Scientist: The target is a BON domain-containing protein from an unclassified Rhizobium: MVQLFQILTGHEDQCERGHSQSSMRAAIESALSADPDLDCTEITVTMLGQYAVLEGFAHSAGDIVRAMMIAEDVVGQGNVQSRMLRR

The starting nanobody, numbered sequentially along its chain, is: QVQLQESGGGLVQAGGSLRLSCTTSGLTSDNVKLSWFRQAPGEEREFVGAIYVKYGILDYADSVKGRFTISRDNAKNTFYLQMNSLKTEDTAVYYCAARYITARNVYGGPIYWGQGTQVTVSS

Computed backbone of the complex, before any changes:
């Protein structure tokens, strides 16, 4: 939960101490891709603040749950929503 | 001590409806999959449907989609199988089941079973 801030100095309320949204999105995408039992090729990750929204398609309800749990390991419990459909 | 008890089984005419209940006790986490299975004589037990409790995600076997609905009442530790448009092929002993899940073990782990309730659909 640390954002390095190499371009920001002298900041207080607007200085993030965690990862950027693009960094967290990339971490989730990497974690999904690393799972050998999950087909994440049709899953899209969108960051809204500290929330991650998983969209697109999964093959089963279990795969939706698996993707959500993987994303929660990155962004924290309760910070993931799913709009995925089954196909 | 996880315990599950089914109720609500009985005899119903084809085309009719029936609601089964499963009362649970001893669950210590909402990271749990609650499921219904059924077994007809001489057949293996088959999956009917499930709810992933933490996420509210539902899953149904193709043979029952559109006819059966799973719901829960958290206050009563009870989940339900509403069965509509029943067919004689739905005749079976229905079991509820629970399984804890983790991020790396969504499909594994020990299964806790109820004792079963008979559903008989007459033509």

Every structure and binding outcome here is computed, not measured. What does K54R+Y55V+L58P+V106L do to the binder?

Colleague: It is predicted to weaken binding greatly. In the starting binder, Lys54 forms a salt bridge with target Glu72 and a hydrogen bond to Gln77. Binder Tyr55 lies against target Val65, Met68, Met69 and Glu72, a patch valine is probably too short to cover. The mutant has no reliable pose, so the starting design stays.

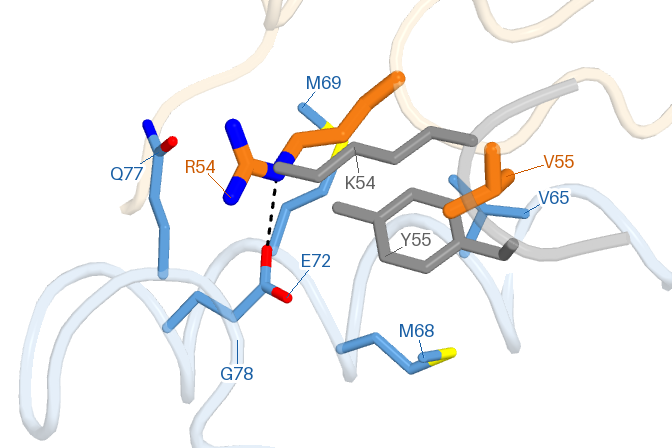
Y55V and K54R near target Met68, Glu72 and Gln77, with old side chains gray, new ones orange and target residues blue. Each close-up shows one of several predicted models, with close polar atoms joined by dashes; the text counts only contacts that most of the models share.

Scientist: What about I57D+I101G+A103G?

Colleague: That scores far below the start. Binder Ile57 rests on target Ala61, Ile64 and Val65, while binder Ile101 and Ala103 meet target Met69. No dependable pose remains, plausibly because aspartate brings charge to a nonpolar patch and the glycines remove packing surface.

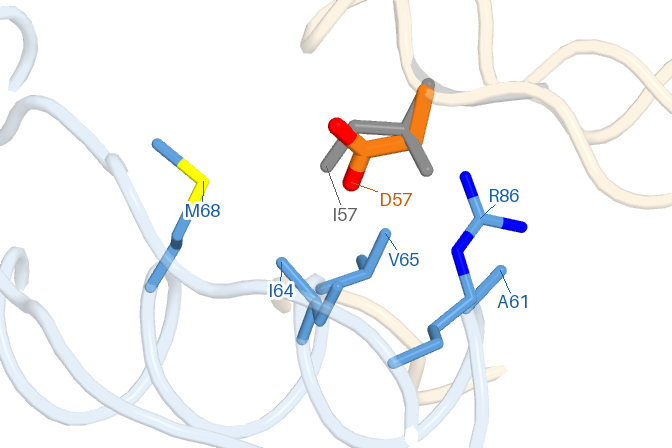
I57D overlaid on the earlier pose, beside target Ala61, Ile64 and Val65.

Scientist: And Y52R+L58V+D59G?

Colleague: It is predicted to be very damaging, and its placement is uncertain. Binder Tyr52 covers target Ala61, Gly62 and Val65, an uncharged surface that probably suits a ring better than arginine. Glycine also removes the carboxylate that binder Asp59 pairs with target Arg86.

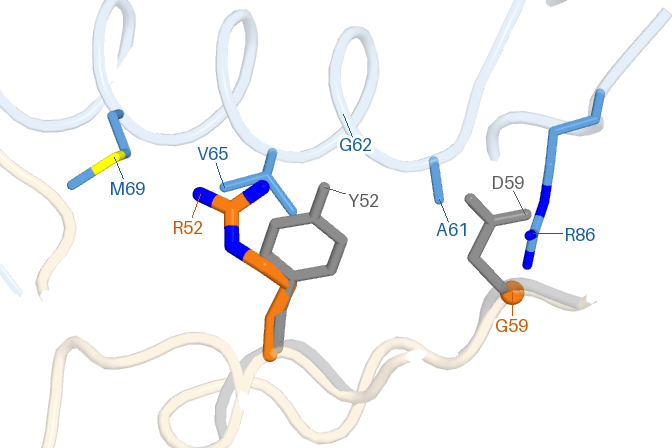
Y52R and D59G on the earlier pose, with target Ala61, Val65 and Arg86.

Scientist: How does K33I+Y100R+I101V fare?

Colleague: Predicted binding weakens sharply, with no trustworthy pose. Valine shortens the binder side chain that reaches target Met69. Binder Lys33 and Tyr100 have no steady target contacts, so the interface doesn't explain any part they play.

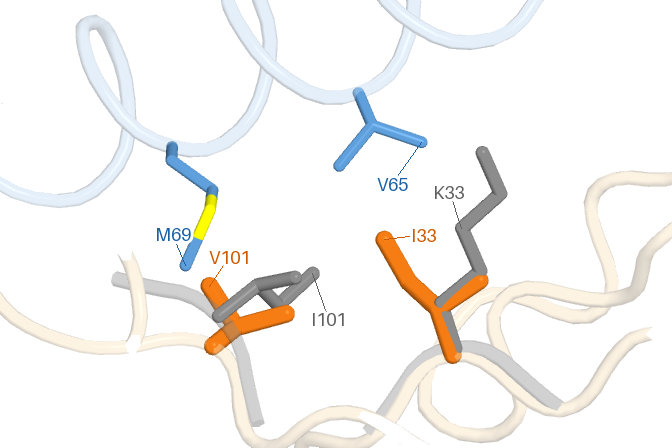
I101V and K33I on the earlier pose, with target Val65 and Met69.

Scientist: What happens with N31Q+Y55T+L58R?

Colleague: It scores far below the start and cannot be placed reliably. Threonine probably cannot replace the broad ring of binder Tyr55. Binder Leu58 hydrogen-bonds through its backbone to target Arg86, so arginine there might also bring like charges together.

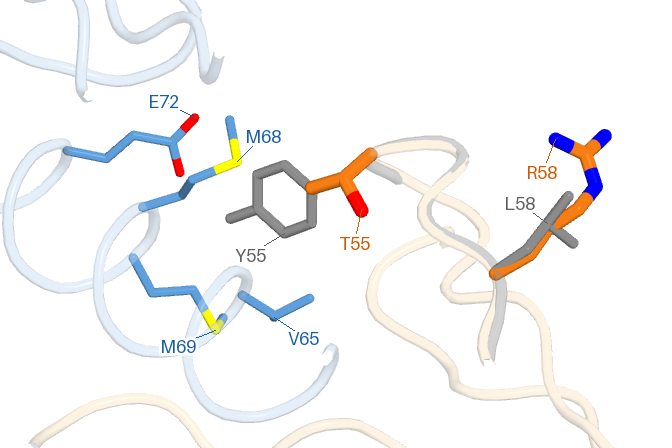
Y55T and L58R on the earlier pose, with target Val65, Met68, Met69 and Glu72.

Scientist: And Y52F+V106I+Y107A?

Colleague: This is predicted to strengthen binding and becomes the best design so far. Binder Phe52 keeps the tyrosine's contacts, suggesting the hydroxyl is dispensable. Binder Ile106 retains target Arg66 and adds Gly62, although binder Ala103 loses its packing against target Met69. Binder position 107 has no steady contact before or after. Isoleucine's extra bulk may help, but no mutation is isolated.

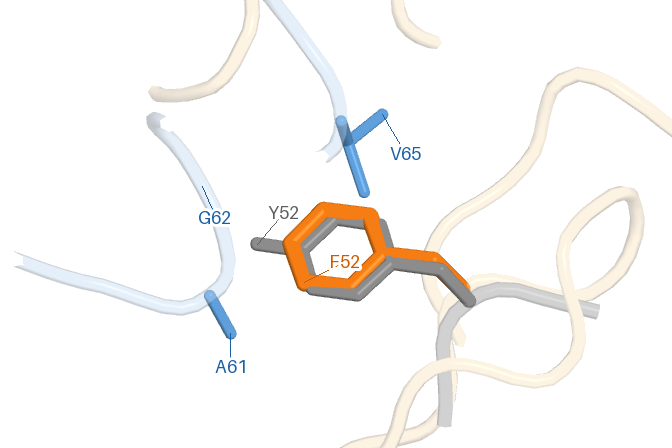
Y52F beside target Ala61, Gly62 and Val65.

Scientist: From that design, what does D59G+I101L+R104Y do?

Colleague: It is predicted to be highly damaging, leaving no credible pose. Binder Ile101 contacts target Met69, and binder Arg104 only grazes target Arg66. Both mutants containing D59G fare badly, which makes the lost salt bridge to target Arg86 a suspect.

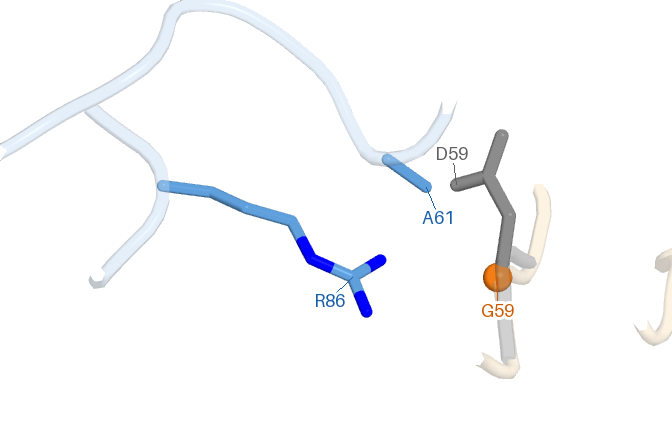
D59G on the earlier pose, near target Ala61 and Arg86.

Scientist: What about I101L+T102S+A103V+A107F?

Colleague: It scores above the best design so far, and all four mutations carry forward. Binder Leu101 keeps the contact with target Met69, which binder Ser102 only brushes. Binder Val103 trades a backbone hydrogen bond to target Arg66 for packing against Ile70 and Asp73. Binder Phe107 now reaches target Gly62 and Arg66, and binder Ile106 gains target Met69. Broader coverage of the helix is a likely reason.

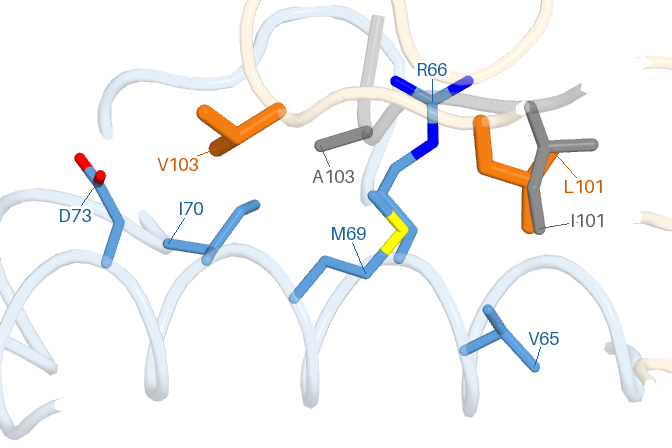
A103V and I101L with target Arg66, Met69, Ile70 and Asp73.

Scientist: And D30N+S102D+R104S?

Colleague: The combination is predicted to be advantageous and becomes the best design so far. The contacts don't explain why: binder positions 30 and 104 have no steady partner before or after, and position 102 still only skims target Met69.

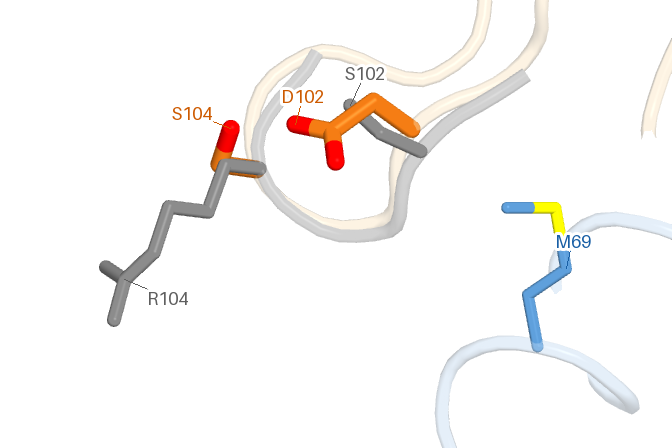
S102D and R104S with target Met69.

Scientist: How does L58M+V103I+I106V+F107E compare?

Colleague: It scores below that design. Binder Met58 preserves the backbone bond to target Arg86, and binder Ile103 makes one to target Arg66. However, binder Val106 hardly reaches the target, and Glu107 loses the ring's contacts with target Gly62 and Arg66. The lost packing probably outweighs the added bond.

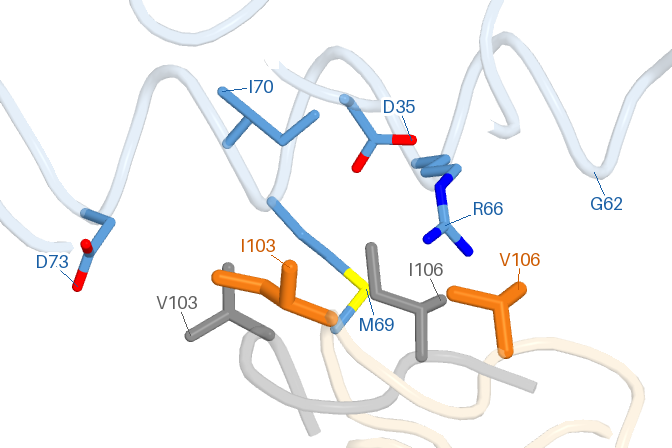
V103I and I106V near target Arg66, Met69, Ile70 and Asp73.

Scientist: What does K54G+L58F+L101T do?

Colleague: It is predicted to weaken binding severely. Binder Gly54 loses the links to target Glu72 and Gln77, binder Phe58 loses the backbone bond to target Arg86, and binder Thr101 only grazes target Met69. Binder Tyr55, Val103 and Ile106 also shed contacts, though Ile106 gains target Val65. Both binding loops seem to loosen.

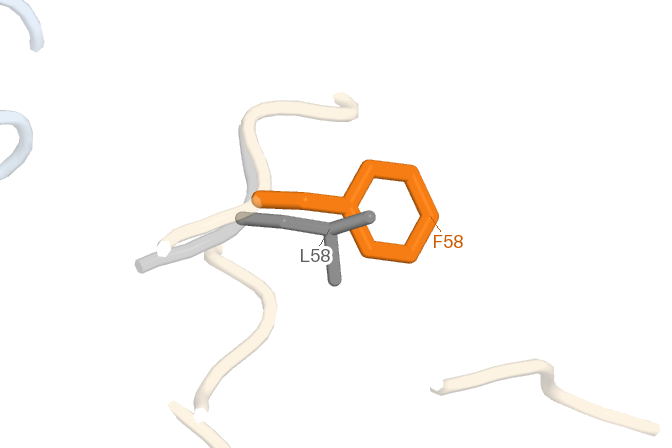
L58F, with no target residue close enough to be drawn.

Scientist: And K54Y+D59P+F107T?

Colleague: That scores far below the best design so far, with no reliable placement. It removes the charges that pair with target Glu72 and Arg86, along with the ring against target Gly62 and Arg66. Any of these losses could matter.

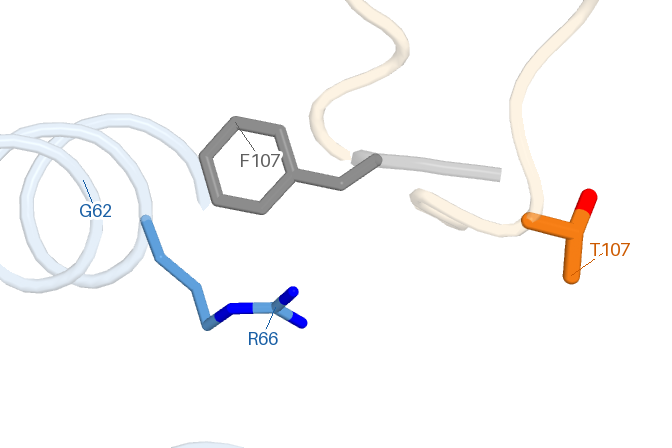
F107T on the earlier pose, beside target Gly62 and Arg66.

Scientist: What about N31S+V103T+I106L?

Colleague: Predicted binding weakens. Binder Ser31 loses a faint contact with target Met69, and binder Thr103 gains a backbone bond to target Arg66 but gives up Asp73. Binder Leu106 keeps target Arg66 but loses Met69. Leucine and isoleucine are the same size, so branching may matter here.

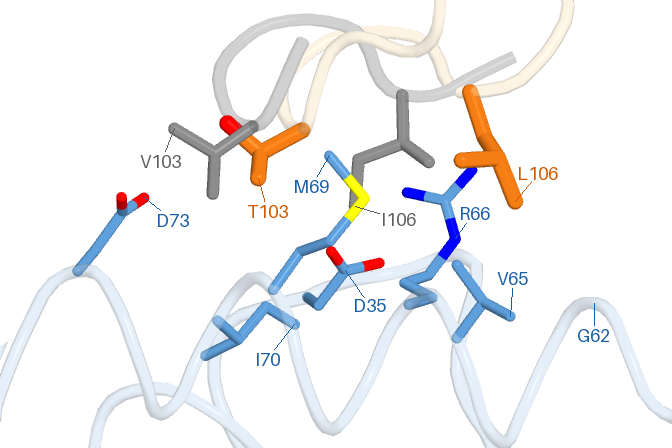
V103T and I106L near target Arg66, Met69 and Asp73.

Scientist: How does N31I+F52N+I106D fare?

Colleague: It is predicted to be very damaging, and no convincing pose emerges. Binder Phe52 sits against target Ala61 and Val65, and binder Ile106 against target Arg66 and Met69. Polar replacements are probably costly to bury, even with a target arginine near the new aspartate.

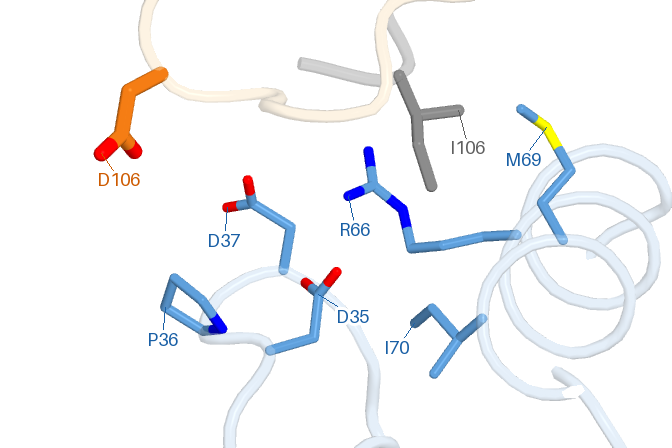
I106D on the earlier pose, with target Asp35, Asp37, Arg66 and Met69.

Scientist: And Y55F+L101I+D102T?

Colleague: It scores far below the best design so far. Binder Phe55 keeps the ring contacts but cannot hydrogen-bond to target Glu72, and binder Ile101 only brushes target Val65 and Met69. Binder Val103 swaps target Asp73 for a backbone bond to Arg66, while binder Ile106 loses target Met69. The missing hydroxyl may matter, but its effect cannot be separated from the looser packing.

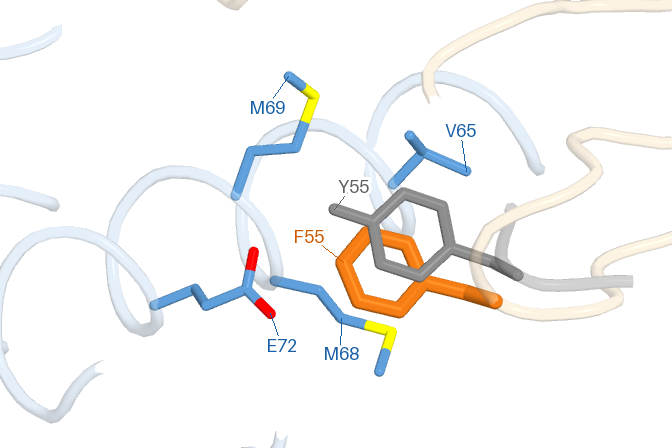
Y55F against target Val65, Met68, Met69 and Glu72.

Scientist: What happens with F52Y+D102S+I106P?

Colleague: This mutant is predicted to weaken binding. Binder Tyr52 keeps the ring's contacts and adds target Gly62, but binder Pro106 meets target Asp37 instead of Arg66 and Met69. Binder Val103 and Phe107 lose target Asp73 and Gly62, respectively, so proline may be reshaping the loop.

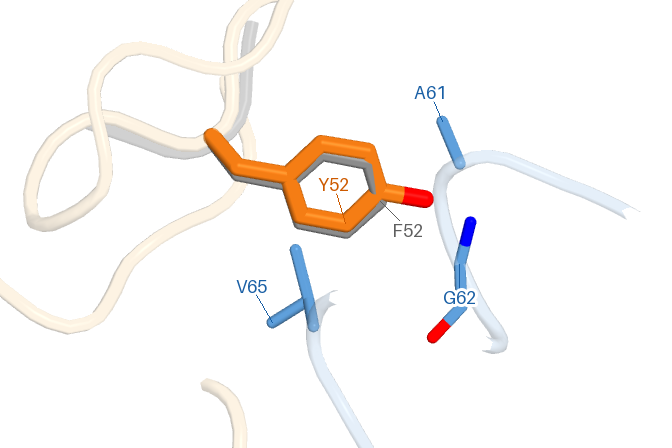
F52Y beside target Ala61, Gly62 and Val65.

Scientist: What about N31L+F52L+L101K+I106T?

Colleague: Predicted binding falls steeply, and the pose is unresolved. Lysine puts a charge where binder Leu101 meets target Met69, while binder positions 52 and 106 get smaller side chains. Together these probably erode the nonpolar face that meets the helix.

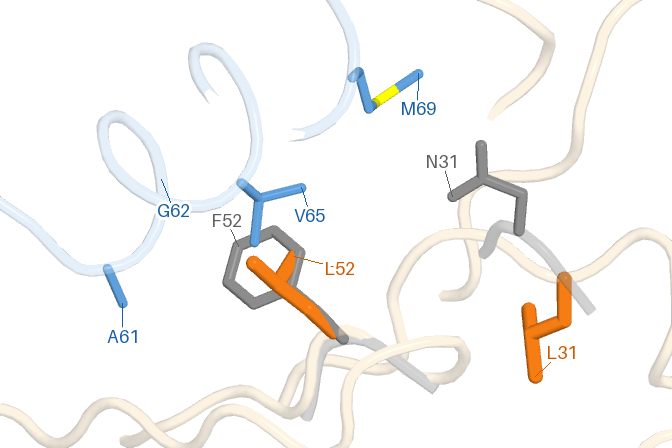
F52L and N31L on the earlier pose, with target Ala61, Val65 and Met69.

Scientist: And K54E+L58W+L101P+D102G?

Colleague: It is predicted to be severely damaging, with no dependable pose. Glutamate in place of binder Lys54 would probably repel its former partner, target Glu72. Proline and glycine could also disturb the binder loop beside target Met69.

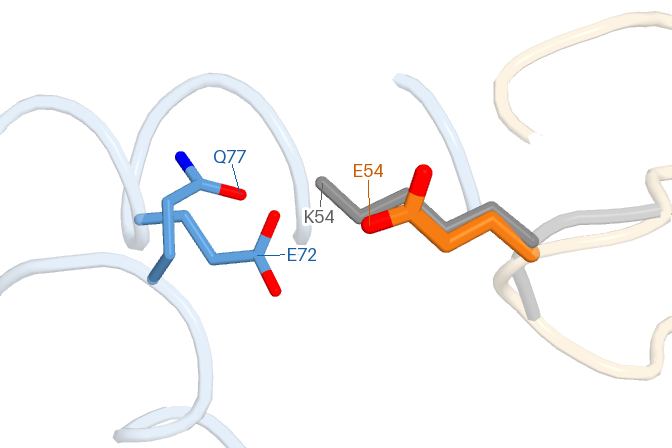
K54E on the earlier pose, near target Glu72 and Gln77.

Scientist: How does F52Y+Y55E+I57L+L101V compare?

Colleague: It scores far below the best design so far and has no settled placement. Replacing binder Tyr55 with glutamate removes the ring and likely puts a negative charge near target Glu72. Reshaping binder Ile57 and shortening Leu101 may worsen the fit.

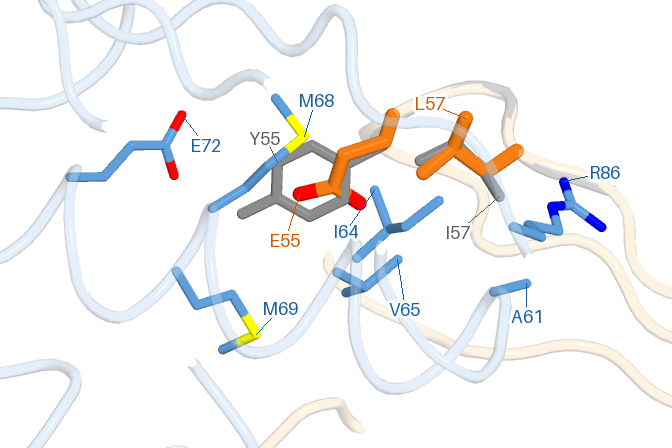
Y55E and I57L on the earlier pose, with target Ile64, Val65, Met68 and Glu72.

Scientist: Which design is best overall?

Colleague: The one carrying D30N+Y52F+I101L+T102D+A103V+R104S+V106I+Y107F. It scores far above the start, and its predicted interface is moderately confident. Its sequence is: QVQLQESGGGLVQAGGSLRLSCTTSGLTSNNVKLSWFRQAPGEEREFVGAIFVKYGILDYADSVKGRFTISRDNAKNTFYLQMNSLKTEDTAVYYCAARYLDVSNIFGGPIYWGQGTQVTVSS

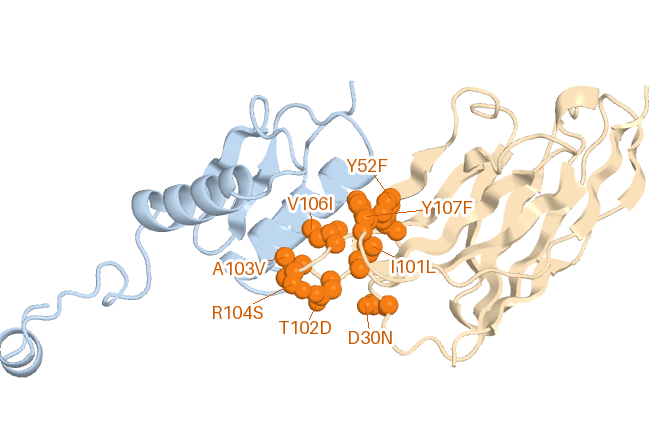
The final complex, with the target pale blue, the binder pale orange and side chains that differ from the start as orange spheres.

Scientist: What does this target want from a binder?

Colleague: The predictions favor nonpolar coverage of the target helix from Ala61 to Asp73. In the binder's CDR2, that means an aromatic ring at 52 and isoleucine at 57 against target Ala61 and Val65. Binder position 55 favors tyrosine, whose ring spans target Val65, Met68 and Met69 while its hydroxyl can bond to Glu72. In CDR3, binder Leu101, Val103 and Ile106 gather around target Met69, and binder Phe107 covers target Gly62 and Arg66.

They also favor polar anchors on either side: binder Lys54 for target Glu72 and Gln77, and binder Asp59 and the backbone at 58 for target Arg86. Mutants that remove those anchors, shrink or charge the packing residues, or put proline or glycine at contact positions score lower. Because the mutations come in groups, each position's preference remains an inference.